# Antibody variants against rubrerythrin

Target, rubrerythrin from Nitrosopumilus sp. (possibly a single domain), whose residues carry no prefix: MSESSPLNNNEYNILKALGIESEFLHDAIETYKRDAQNDNRNDLVQLWDKIKSDKQNHVSMLKDALKQMYKQA

Starting Fv, with heavy (H:) and light (L:) chains each numbered sequentially: VH: QVQLQESGPGLVKPSQTLSLSCTVSGGSYSPHRSLDSWIRQYPGKGLEWIGYIFLLEITNYNPSLKSRITISQHTSENQFSLKLNSVTVADTAVYYCARLTLSDTNRTAFDIWGQGTMVTVSS VL: QSVLTQPPSASGSPGQSVTISCTGTSSDVGRSDSVSWYQHHPGKAPKLIISEVSKRPSGVPDRFSGSKSGNTASLTVSGLQAEDEAEYYCSSLGRNYHRVFGGGTKLTVL

The predicted pose of the binder on its target:
């Protein structure tokens, strides 16, 4: 078992996950949904709408976690 | 190469608000991948961390300054800013903006700094 | 105010090694392997030279090395060169991910 900076990784992990989730929501999901619409794939449009909703919830959870981590000053 | 440059007034009167901007150049401003930070250096003393901001306006501030600080992002202008309210002579310092670029090879350190701007608080 | 303690000055001759200490507490330096070191030449932007105790960013010469024992971190500059004359600052994560800094060490190359 390897321990490389275990005490300071919690902030980095949440920051990284929030950045990844937010980037997908802003940069990718509407393009993917549009491509599905253009191919008349309503099943894929519904897939992307569901994924968008789930990722918005993940962003909210991660944001709240960071706020609590910083508020405990 | 990403570069940071501070701008703002060099002289501020006591009780006023100190306002500084940091301009990000040499690359796109992507708040998803960086903490944008303010740090100051007192005359004859070391450095003091003021705070940083991440996407969605998530901030972490030095508790000794928290009641007086606002850090904001202005991503369409490739800038972020510091406001420090109710300044006194004790706030006289060189102010730096700095960036922590999030990566698996740098989880904790400020890898890019501005050159700093001197702010004097005086009547 | 600086939280971490550094000697105010250090010196060495060209080709020698110098070690600069950075002492904190169990709440910062002793809590995690988060120590970083910055080199600052007057009139220029500070430069990151060591992160996470001992990691060198790309472009930093291997004559800069870092270590930590307990609440004390150390920067060693070996093979001193004239351009190493600068101020050196340590930094660490503290509680609630606040950053704490040292007071700085002015390194003189004789």
């Amino acid at each position: 078992m390897s321990e490389s900076s275990p005490l300071n990784n919690n902030e980095y992990n949440i920051l990284k996950a929030l950045g990844i989730e937010s980037e997908f929501l802003h940069d990718a999901i509407e393009t993917y949904k549009r491509d599905a619409q253009n191919d008349n794939r309503n099943d894929l449009v519904q897939l992307w709408d569901k994924i968008k909703s789930d990722k918005q919830n993940h962003v909210s959870m991660l944001k709240d976690a960071l706020k609590q981590m910083y508020k405990q000053a | 190469q990403v570069q940071l440059q501070e701008s703002g007034p060099g002289l501020v009167k006591p009780s006023q608000t100190l306002s500084l901007s940091c301009t990000v150049s040499g690359g796109s401003y992507s708040p998803h991948r960086s903490l944008d930070s303010w740090i100051r250096q007192y005359p004859g003393k070391g450095l003091e961390w003021i705070g940083y901001i991440f996407l969605l306006e998530i901030t972490n501030y030095n508790p000794s300054l928290k009641s007086r600080i606002t850090i904001s992002q202005h991503t369409s202008e490739n800038q972020f800013s510091l406001k420090l309210n109710s300044v006194t002579v004790a706030d006289t310092a060189v102010y730096y903006c700095a960036r922590l670029t999030l990566s698996d090879t740098n989880r904790t350190a400020f890898d890019i700094w501005g050159q700093g701007t001197m702010v004097t608080v005086s009547s | 105010q600086s939280v971490l303690t550094q000697p105010p000055s250090a010196s060495g001759s060209p080709g020698q090694s110098v070690t600069i200490s950075c002492t904190g507490t169990s709440s910062d330096v002793g809590r995690s392997d988060s120590v970083s070191w910055y080199q600052h030449h007057p009139g220029k932007a500070p430069k990151l030279i060591i992160s996470e105790v001992s990691k060198r960013p790309s472009g930093v010469p291997d004559r800069f090395s870092g270590s930590k024992s307990g609440n004390t971190a150390s920067l060693t500059v070996s093979g001193l060169q004239a351009e190493d004359e600068a101020e050196y600052y340590c930094s660490s994560l503290g509680r609630n991910y606040h950053r704490v800094f040292g007071g700085g060490t002015k390194l003189t190359v004789l």

All structures and outcomes here were computed, and none was measured in an experiment.

## The helix from Tyr12 to Glu23

The first variant put lysine in place of H:Leu102 in CDR-H3 and came out far behind the starting design in the prediction. The leucine had rested against Tyr12 and Leu15, whereas the lysine variant could not be placed reliably on the target. A charged amine was probably a poor fit for this nonpolar patch.

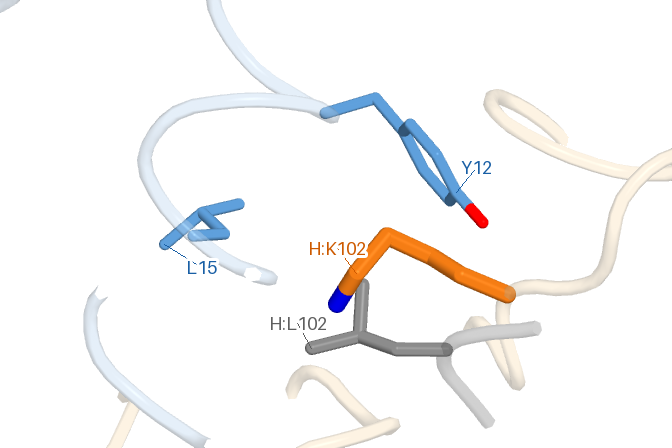
Lysine in place of H:Leu102 by Tyr12 and Leu15, with the old side chain gray, the new one orange and target residues blue. In every panel, a dashed line is a polar contact in that particular model; the description keeps to bonds found in a majority of the models.

Serine in place of H:Arg33 (CDR-H1), with glycine in place of L:Asn96 (CDR-L3), came out level with the parent, still the starting design, and was not kept. The arginine's salt bridge to Glu23 disappeared, while glycine, like asparagine, only grazed the target around Met69 and Tyr70. Two CDR-H2 residues lost some packing, and L:Arg95 reached Ala73. The salt bridge seemed dispensable, at least in this combination.

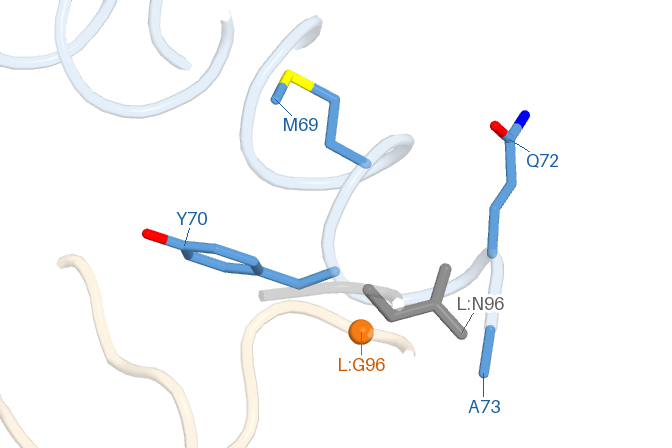
Glycine in place of L:Asn96, with Met69, Tyr70, Gln72 and Ala73.

With glutamine in place of H:Hi​s32 (CDR-H1) and tryptophan in place of H:Asn60 (CDR-H2), the prediction put the variant behind. Histidine had lain across Gly19, Ser22 and Glu23, and asparagine against Tyr70. No dependable pose emerged, so either the loss of a flat ring on the helix or crowding by tryptophan could have been responsible.

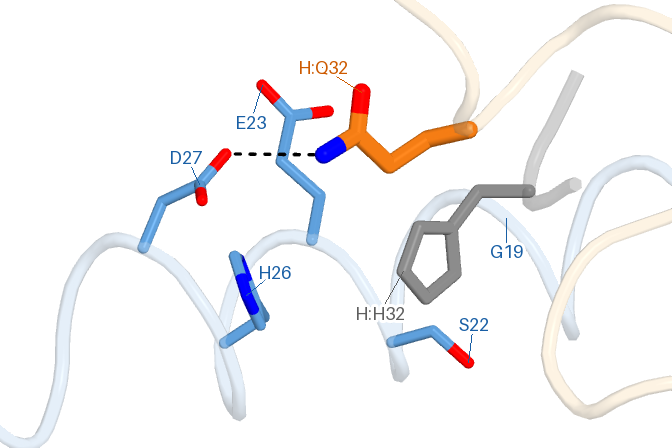
Glutamine in place of H:His32, with Gly19, Ser22, Glu23, His26 and Asp27.

## Around Tyr70 and Glu11

Aspartate in place of H:Thr59 in CDR-H2 left the prediction about even, and the parent stayed. Both side chains merely brushed Tyr70, so the new charge had no evident partner. H:Tyr52 and H:Ile58 lost their packing against Tyr70 without a clear cost.

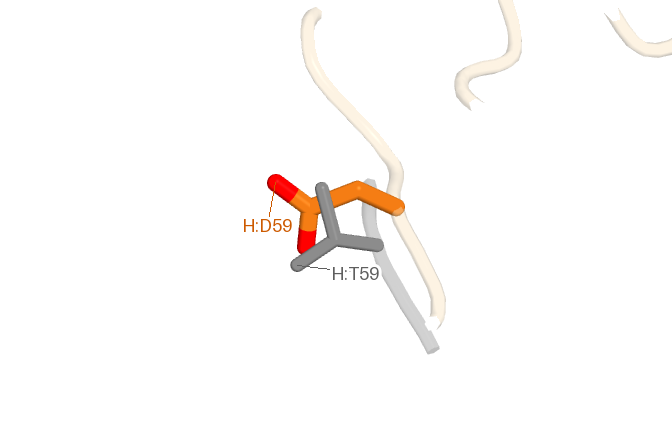
Aspartate in place of H:Thr59, with no target residue near enough to be drawn.

A variant carrying glycine in place of L:Asp33 (CDR-L1) and phenylalanine in place of L:Tyr97 (CDR-L3) also came out level and was set aside. Position 33 remained on the fringe near Asn8. Phenylalanine kept the tyrosine's contacts with Glu11, Met69 and Tyr70 and added Leu7, suggesting that the ring mattered more than its hydroxyl.

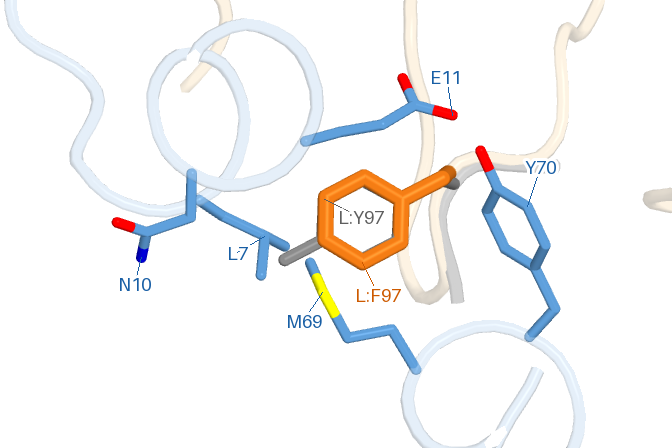
Phenylalanine in place of L:Tyr97, among Leu7, Asn10, Glu11, Met69 and Tyr70.

Two CDR-H2 changes, leucine in place of H:Phe54 and glutamine in place of H:Ile58, together came out behind in the prediction. Phenylalanine had covered Leu15 and Leu18; leucine kept Leu15 but traded Leu18 for Tyr70. Glutamine retained the isoleucine's contacts with Lys63 and Leu66 but lost Tyr70. The backbone hydrogen bonds from H:Ser103 and H:Asp104 to Tyr12 also went. A smaller side chain and a more polar one may have seated the loop less well on this hydrophobic surface.

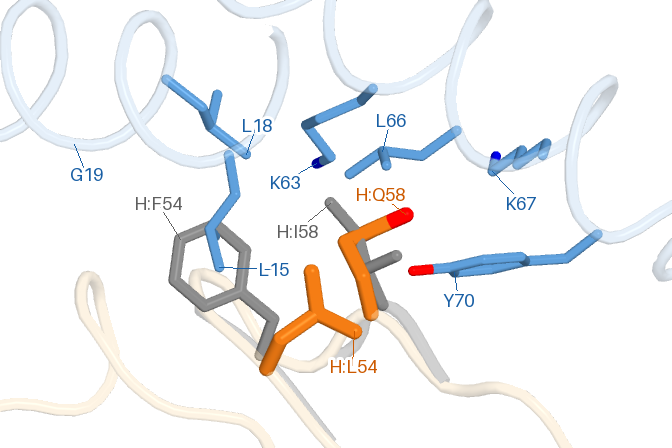
Leucine in place of H:Phe54 and glutamine in place of H:Ile58, with Leu15, Leu18, Leu66 and Tyr70 among the residues drawn.

The prediction placed glutamate in place of L:Arg99, in CDR-L3, behind the parent. Arginine had formed a salt bridge with Glu11, and after the charge reversal the model found no convincing pose. Two facing carboxylates would be expected to repel each other.

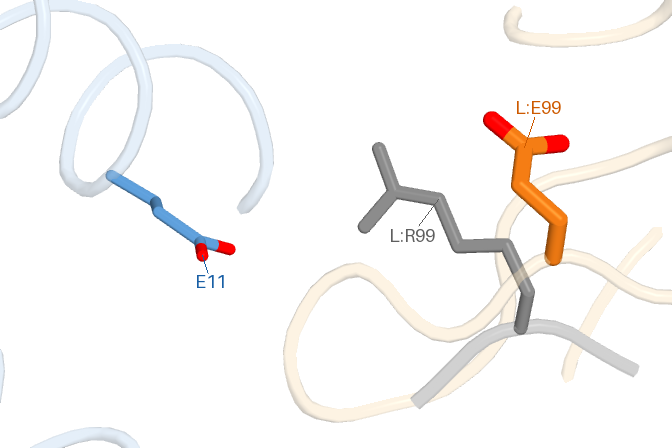
Glutamate in place of L:Arg99, beside Glu11.

## The Asn8–Asn9 edge and CDR-L3

Histidine in place of H:Tyr52 (CDR-H2), combined with tyrosine in place of L:Ser34 (CDR-L1), came out ahead in the prediction and became the parent. H:Tyr52 had hydrogen-bonded to Glu11 and leaned on Tyr70, whereas histidine hydrogen-bonded to Tyr70. The short serine had hardly reached Asn8, but tyrosine lay against Asn8 and Asn9, forming hydrogen bonds with the backbone of Asn8 and with Asn9. A long side chain with a polar tip plausibly suited this amide-rich edge, though neither change was tested alone.

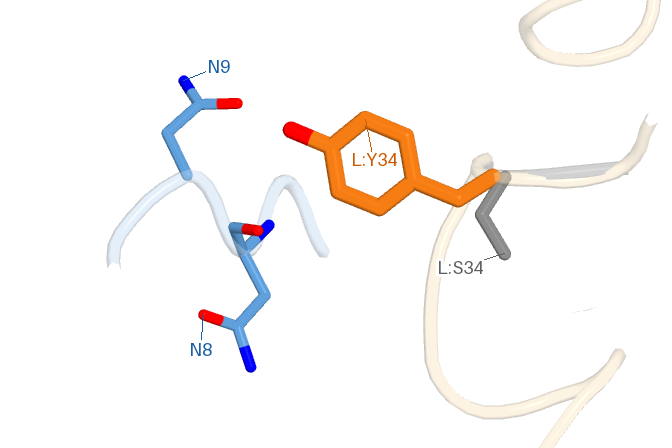
Tyrosine in place of L:Ser34, next to Asn8 and Asn9.

Against this new parent, leucine in place of L:Ser32 (CDR-L1) plus isoleucine in place of L:Tyr97 came out behind. Serine had skimmed Pro6, and leucine made no lasting contact. Isoleucine met Glu11, Met69 and Tyr70 just as tyrosine had, so the contacts did not explain the decline. A branched side chain may have filled the site less well than a flat ring.

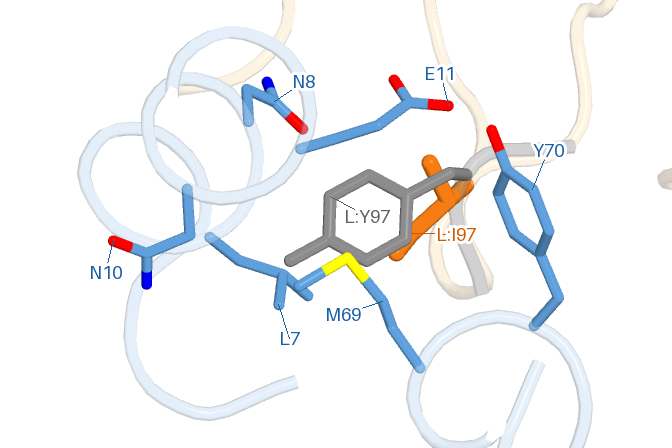
Isoleucine in place of L:Tyr97, with neighbors including Glu11, Met69 and Tyr70.

Glycine in place of L:Asn96 with arginine in place of L:Tyr97 fell far behind in the prediction. In this parent the asparagine hydrogen-bonded to the Gln72 backbone and the tyrosine held its usual site; the variant had no trustworthy pose. Glycine had been tolerated earlier, which cast suspicion on a charge beside Met69 and Tyr70, but it now also removed a hydrogen bond.

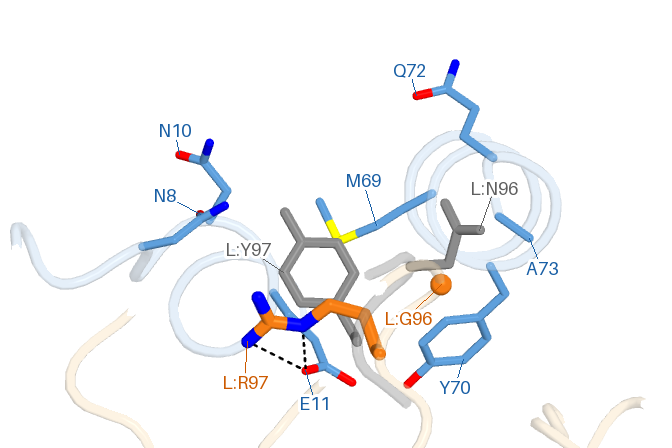
Arginine in place of L:Tyr97 and glycine in place of L:Asn96, near Glu11, Met69, Tyr70 and Gln72.

Leucine in place of H:Arg107 (CDR-H3) and serine in place of L:Arg99 likewise came out far behind. H:Arg107 had hydrogen-bonded to Asn9 and rested on Tyr12, while L:Arg99 had paired with Glu11. Neither replacement could supply a positive charge, and the complex could not be modelled with confidence. This fitted the earlier charge reversal at L:Arg99, although either loss might have contributed.

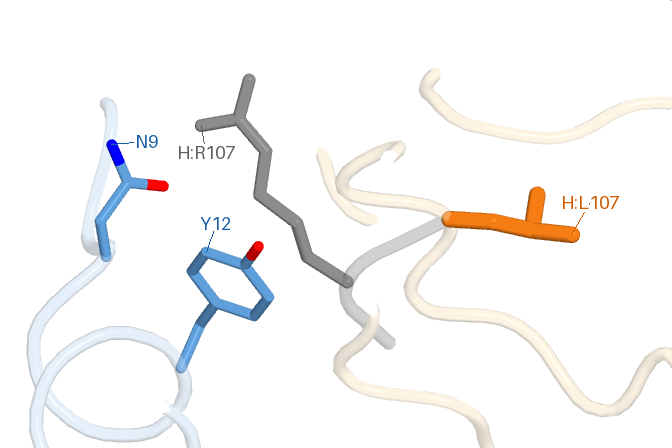
Leucine in place of H:Arg107 near Asn9 and Tyr12, with the variant laid onto the earlier design's pose.

## The flanks at Lys63, Tyr12 and Leu7

Arginine in place of H:Leu56 in CDR-H2 came out ahead in the prediction and was carried forward. Leucine had touched Lys63, yet arginine made no persistent target contact. Instead, neighboring H:Glu57 gained a salt bridge with Lys63 and H:His32 a hydrogen bond to Ser22, while H:Asp104 lost its salt bridge to Lys16. The benefit was probably indirect, with a solvent-friendly residue at position 56 letting the glutamate take over Lys63.

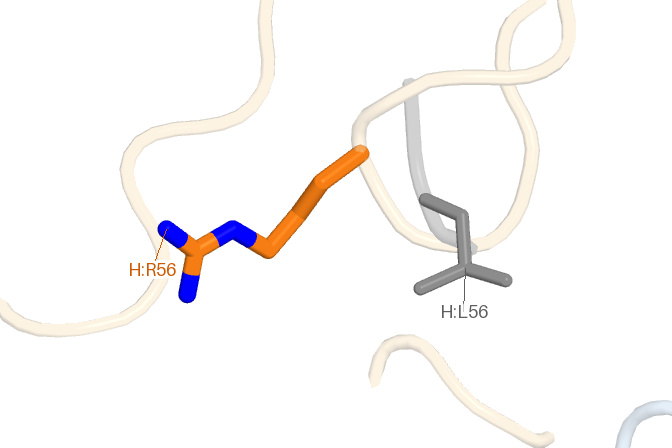
Arginine in place of H:Leu56, with the old binder laid onto the new pose and no target residue close enough to draw.

Alanine in place of H:Asp104 (CDR-H3), paired with isoleucine in place of L:Tyr97, ended up behind the updated parent. Aspartate had hydrogen-bonded to Tyr12, including through a backbone group, whereas alanine scarcely reached it. Isoleucine kept Glu11 and Met69 but exchanged Tyr70 for Ala73, and L:Tyr34 lost a hydrogen bond to the Asn9 backbone. Since isoleucine had already appeared in a poorer variant, the cost could not be assigned to alanine alone.

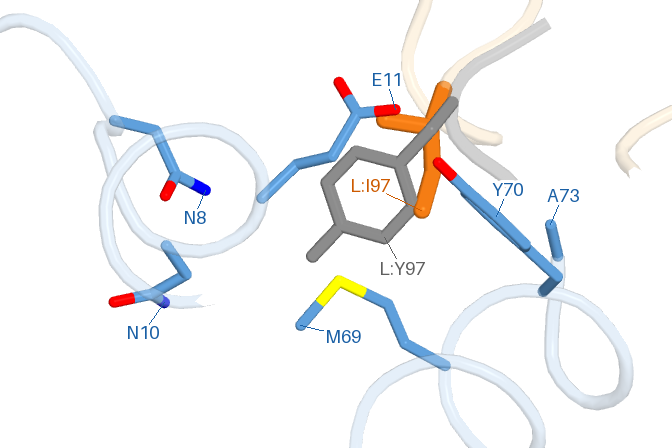
Isoleucine in place of L:Tyr97, with Glu11, Met69, Tyr70 and Ala73 among the surrounding residues.

In CDR-H3, threonine in place of H:Ser103 and phenylalanine in place of H:Arg107 came out behind in the prediction. Each preserved its predecessor's contact with Tyr12, a backbone hydrogen bond and side-chain packing respectively. However, H:Leu102 lost its packing against Tyr12 and H:Asp104 its backbone hydrogen bond there. The loop apparently sat less well around that ring, and regaining the H:Asp104 salt bridge to Lys16 did not compensate.

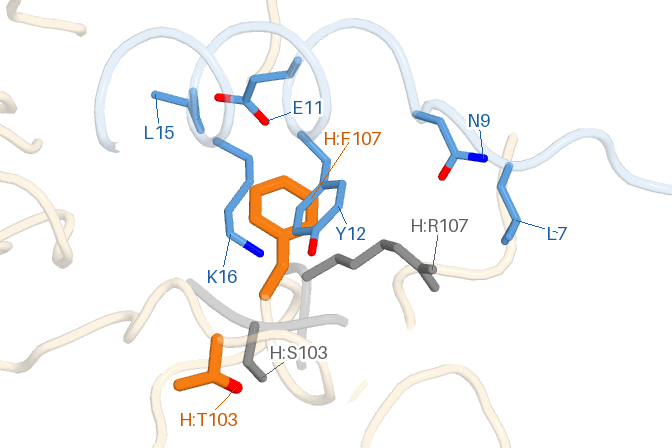
Threonine in place of H:Ser103 and phenylalanine in place of H:Arg107, with Asn9, Tyr12, Leu15 and Lys16 among the residues shown.

The variant with lysine in place of H:Phe54 and isoleucine in place of H:Ser103 came out far behind. The parent's phenylalanine had covered Leu15 and Leu18, and its serine had made a backbone hydrogen bond with Tyr12; the variant's placement was too uncertain to read. Lysine against two leucines was a likely liability, but branching at position 103 could also have distorted CDR-H3.

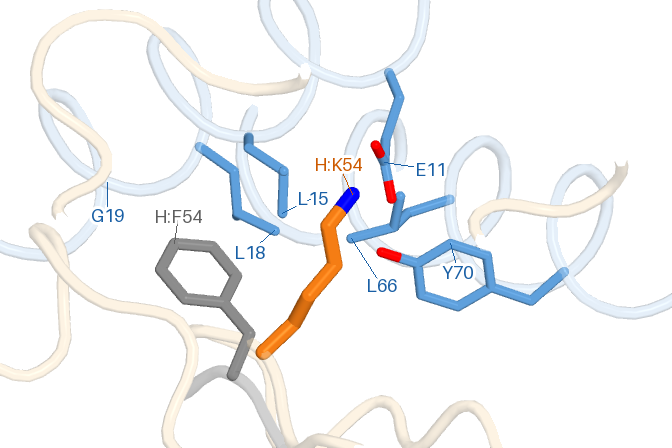
Lysine in place of H:Phe54 near Leu15, Leu18, Leu66 and Tyr70, with the variant laid onto the earlier design's pose.

Asparagine in place of L:Asp33, together with valine in place of L:Glu52 (CDR-L2), came out ahead in the prediction and was kept. The aspartate had lain against Leu7 and the glutamate had just reached it, while neither replacement held a steady contact. Elsewhere, H:Thr108 and L:Tyr34 gained packing against Tyr12, and H:Leu102 against Lys16. L:Tyr34 gave up Asn8 and its hydrogen bond to the Asn9 backbone. Removing acidic groups near a leucine may have let the binder settle around Tyr12, though the two changes were not separated.

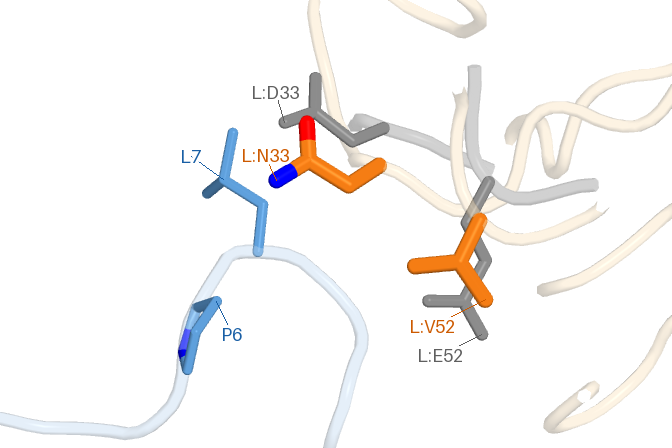
Asparagine in place of L:Asp33 and valine in place of L:Glu52, near Pro6 and Leu7.

## The whole interface

The best design combined H:His52, H:Arg56, L:Asn33, L:Tyr34 and L:Val52. It came out far ahead of the start in the prediction, with an interface modelled at moderate confidence.

Final design: VH: QVQLQESGPGLVKPSQTLSLSCTVSGGSYSPHRSLDSWIRQYPGKGLEWIGHIFLREITNYNPSLKSRITISQHTSENQFSLKLNSVTVADTAVYYCARLTLSDTNRTAFDIWGQGTMVTVSS VL: QSVLTQPPSASGSPGQSVTISCTGTSSDVGRSNYVSWYQHHPGKAPKLIISVVSKRPSGVPDRFSGSKSGNTASLTVSGLQAEDEAEYYCSSLGRNYHRVFGGGTKLTVL

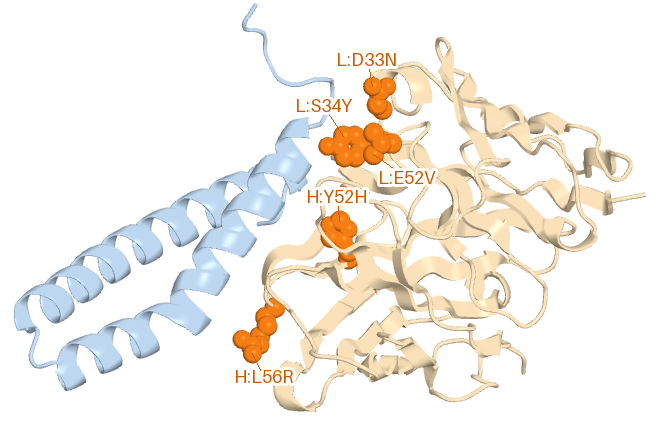
The final complex, with the target pale blue, the binder pale orange and side chains that differ from the start as orange spheres.

The predictions favored a hydrophobic center, with H:Leu102 against Tyr12 and Leu15, H:Phe54 over Leu15 and Leu18, and H:Ile58 by Leu66 and Tyr70. They also favored an aromatic ring at L:97, tyrosine or phenylalanine, beside Met69 and Tyr70. Tyr12 was best surrounded by packing side chains and by hydrogen bonds from H:Ser103 and H:Asp104, with arginine retained at H:107. Much of this evidence came from paired changes.

Around that center, the preferred partners were a positive L:Arg99 for Glu11, a negative H:Glu57 for Lys63 and Lys67, and polar rings: L:Tyr34 at Asn9, H:His52 at Tyr70 and H:His32 at Ser22. The salt bridges to Glu23 and Lys16 appeared less important. Positions without steady contact also counted, with arginine preferred at H:56 and a neutral pair at L:33 and L:52.

The predictions argued against positive charge at H:102 and, less certainly, at H:54 and L:97. They also disfavored an acid facing Glu11, and variants that lost the ring at L:97 or weakened the contacts around Tyr12.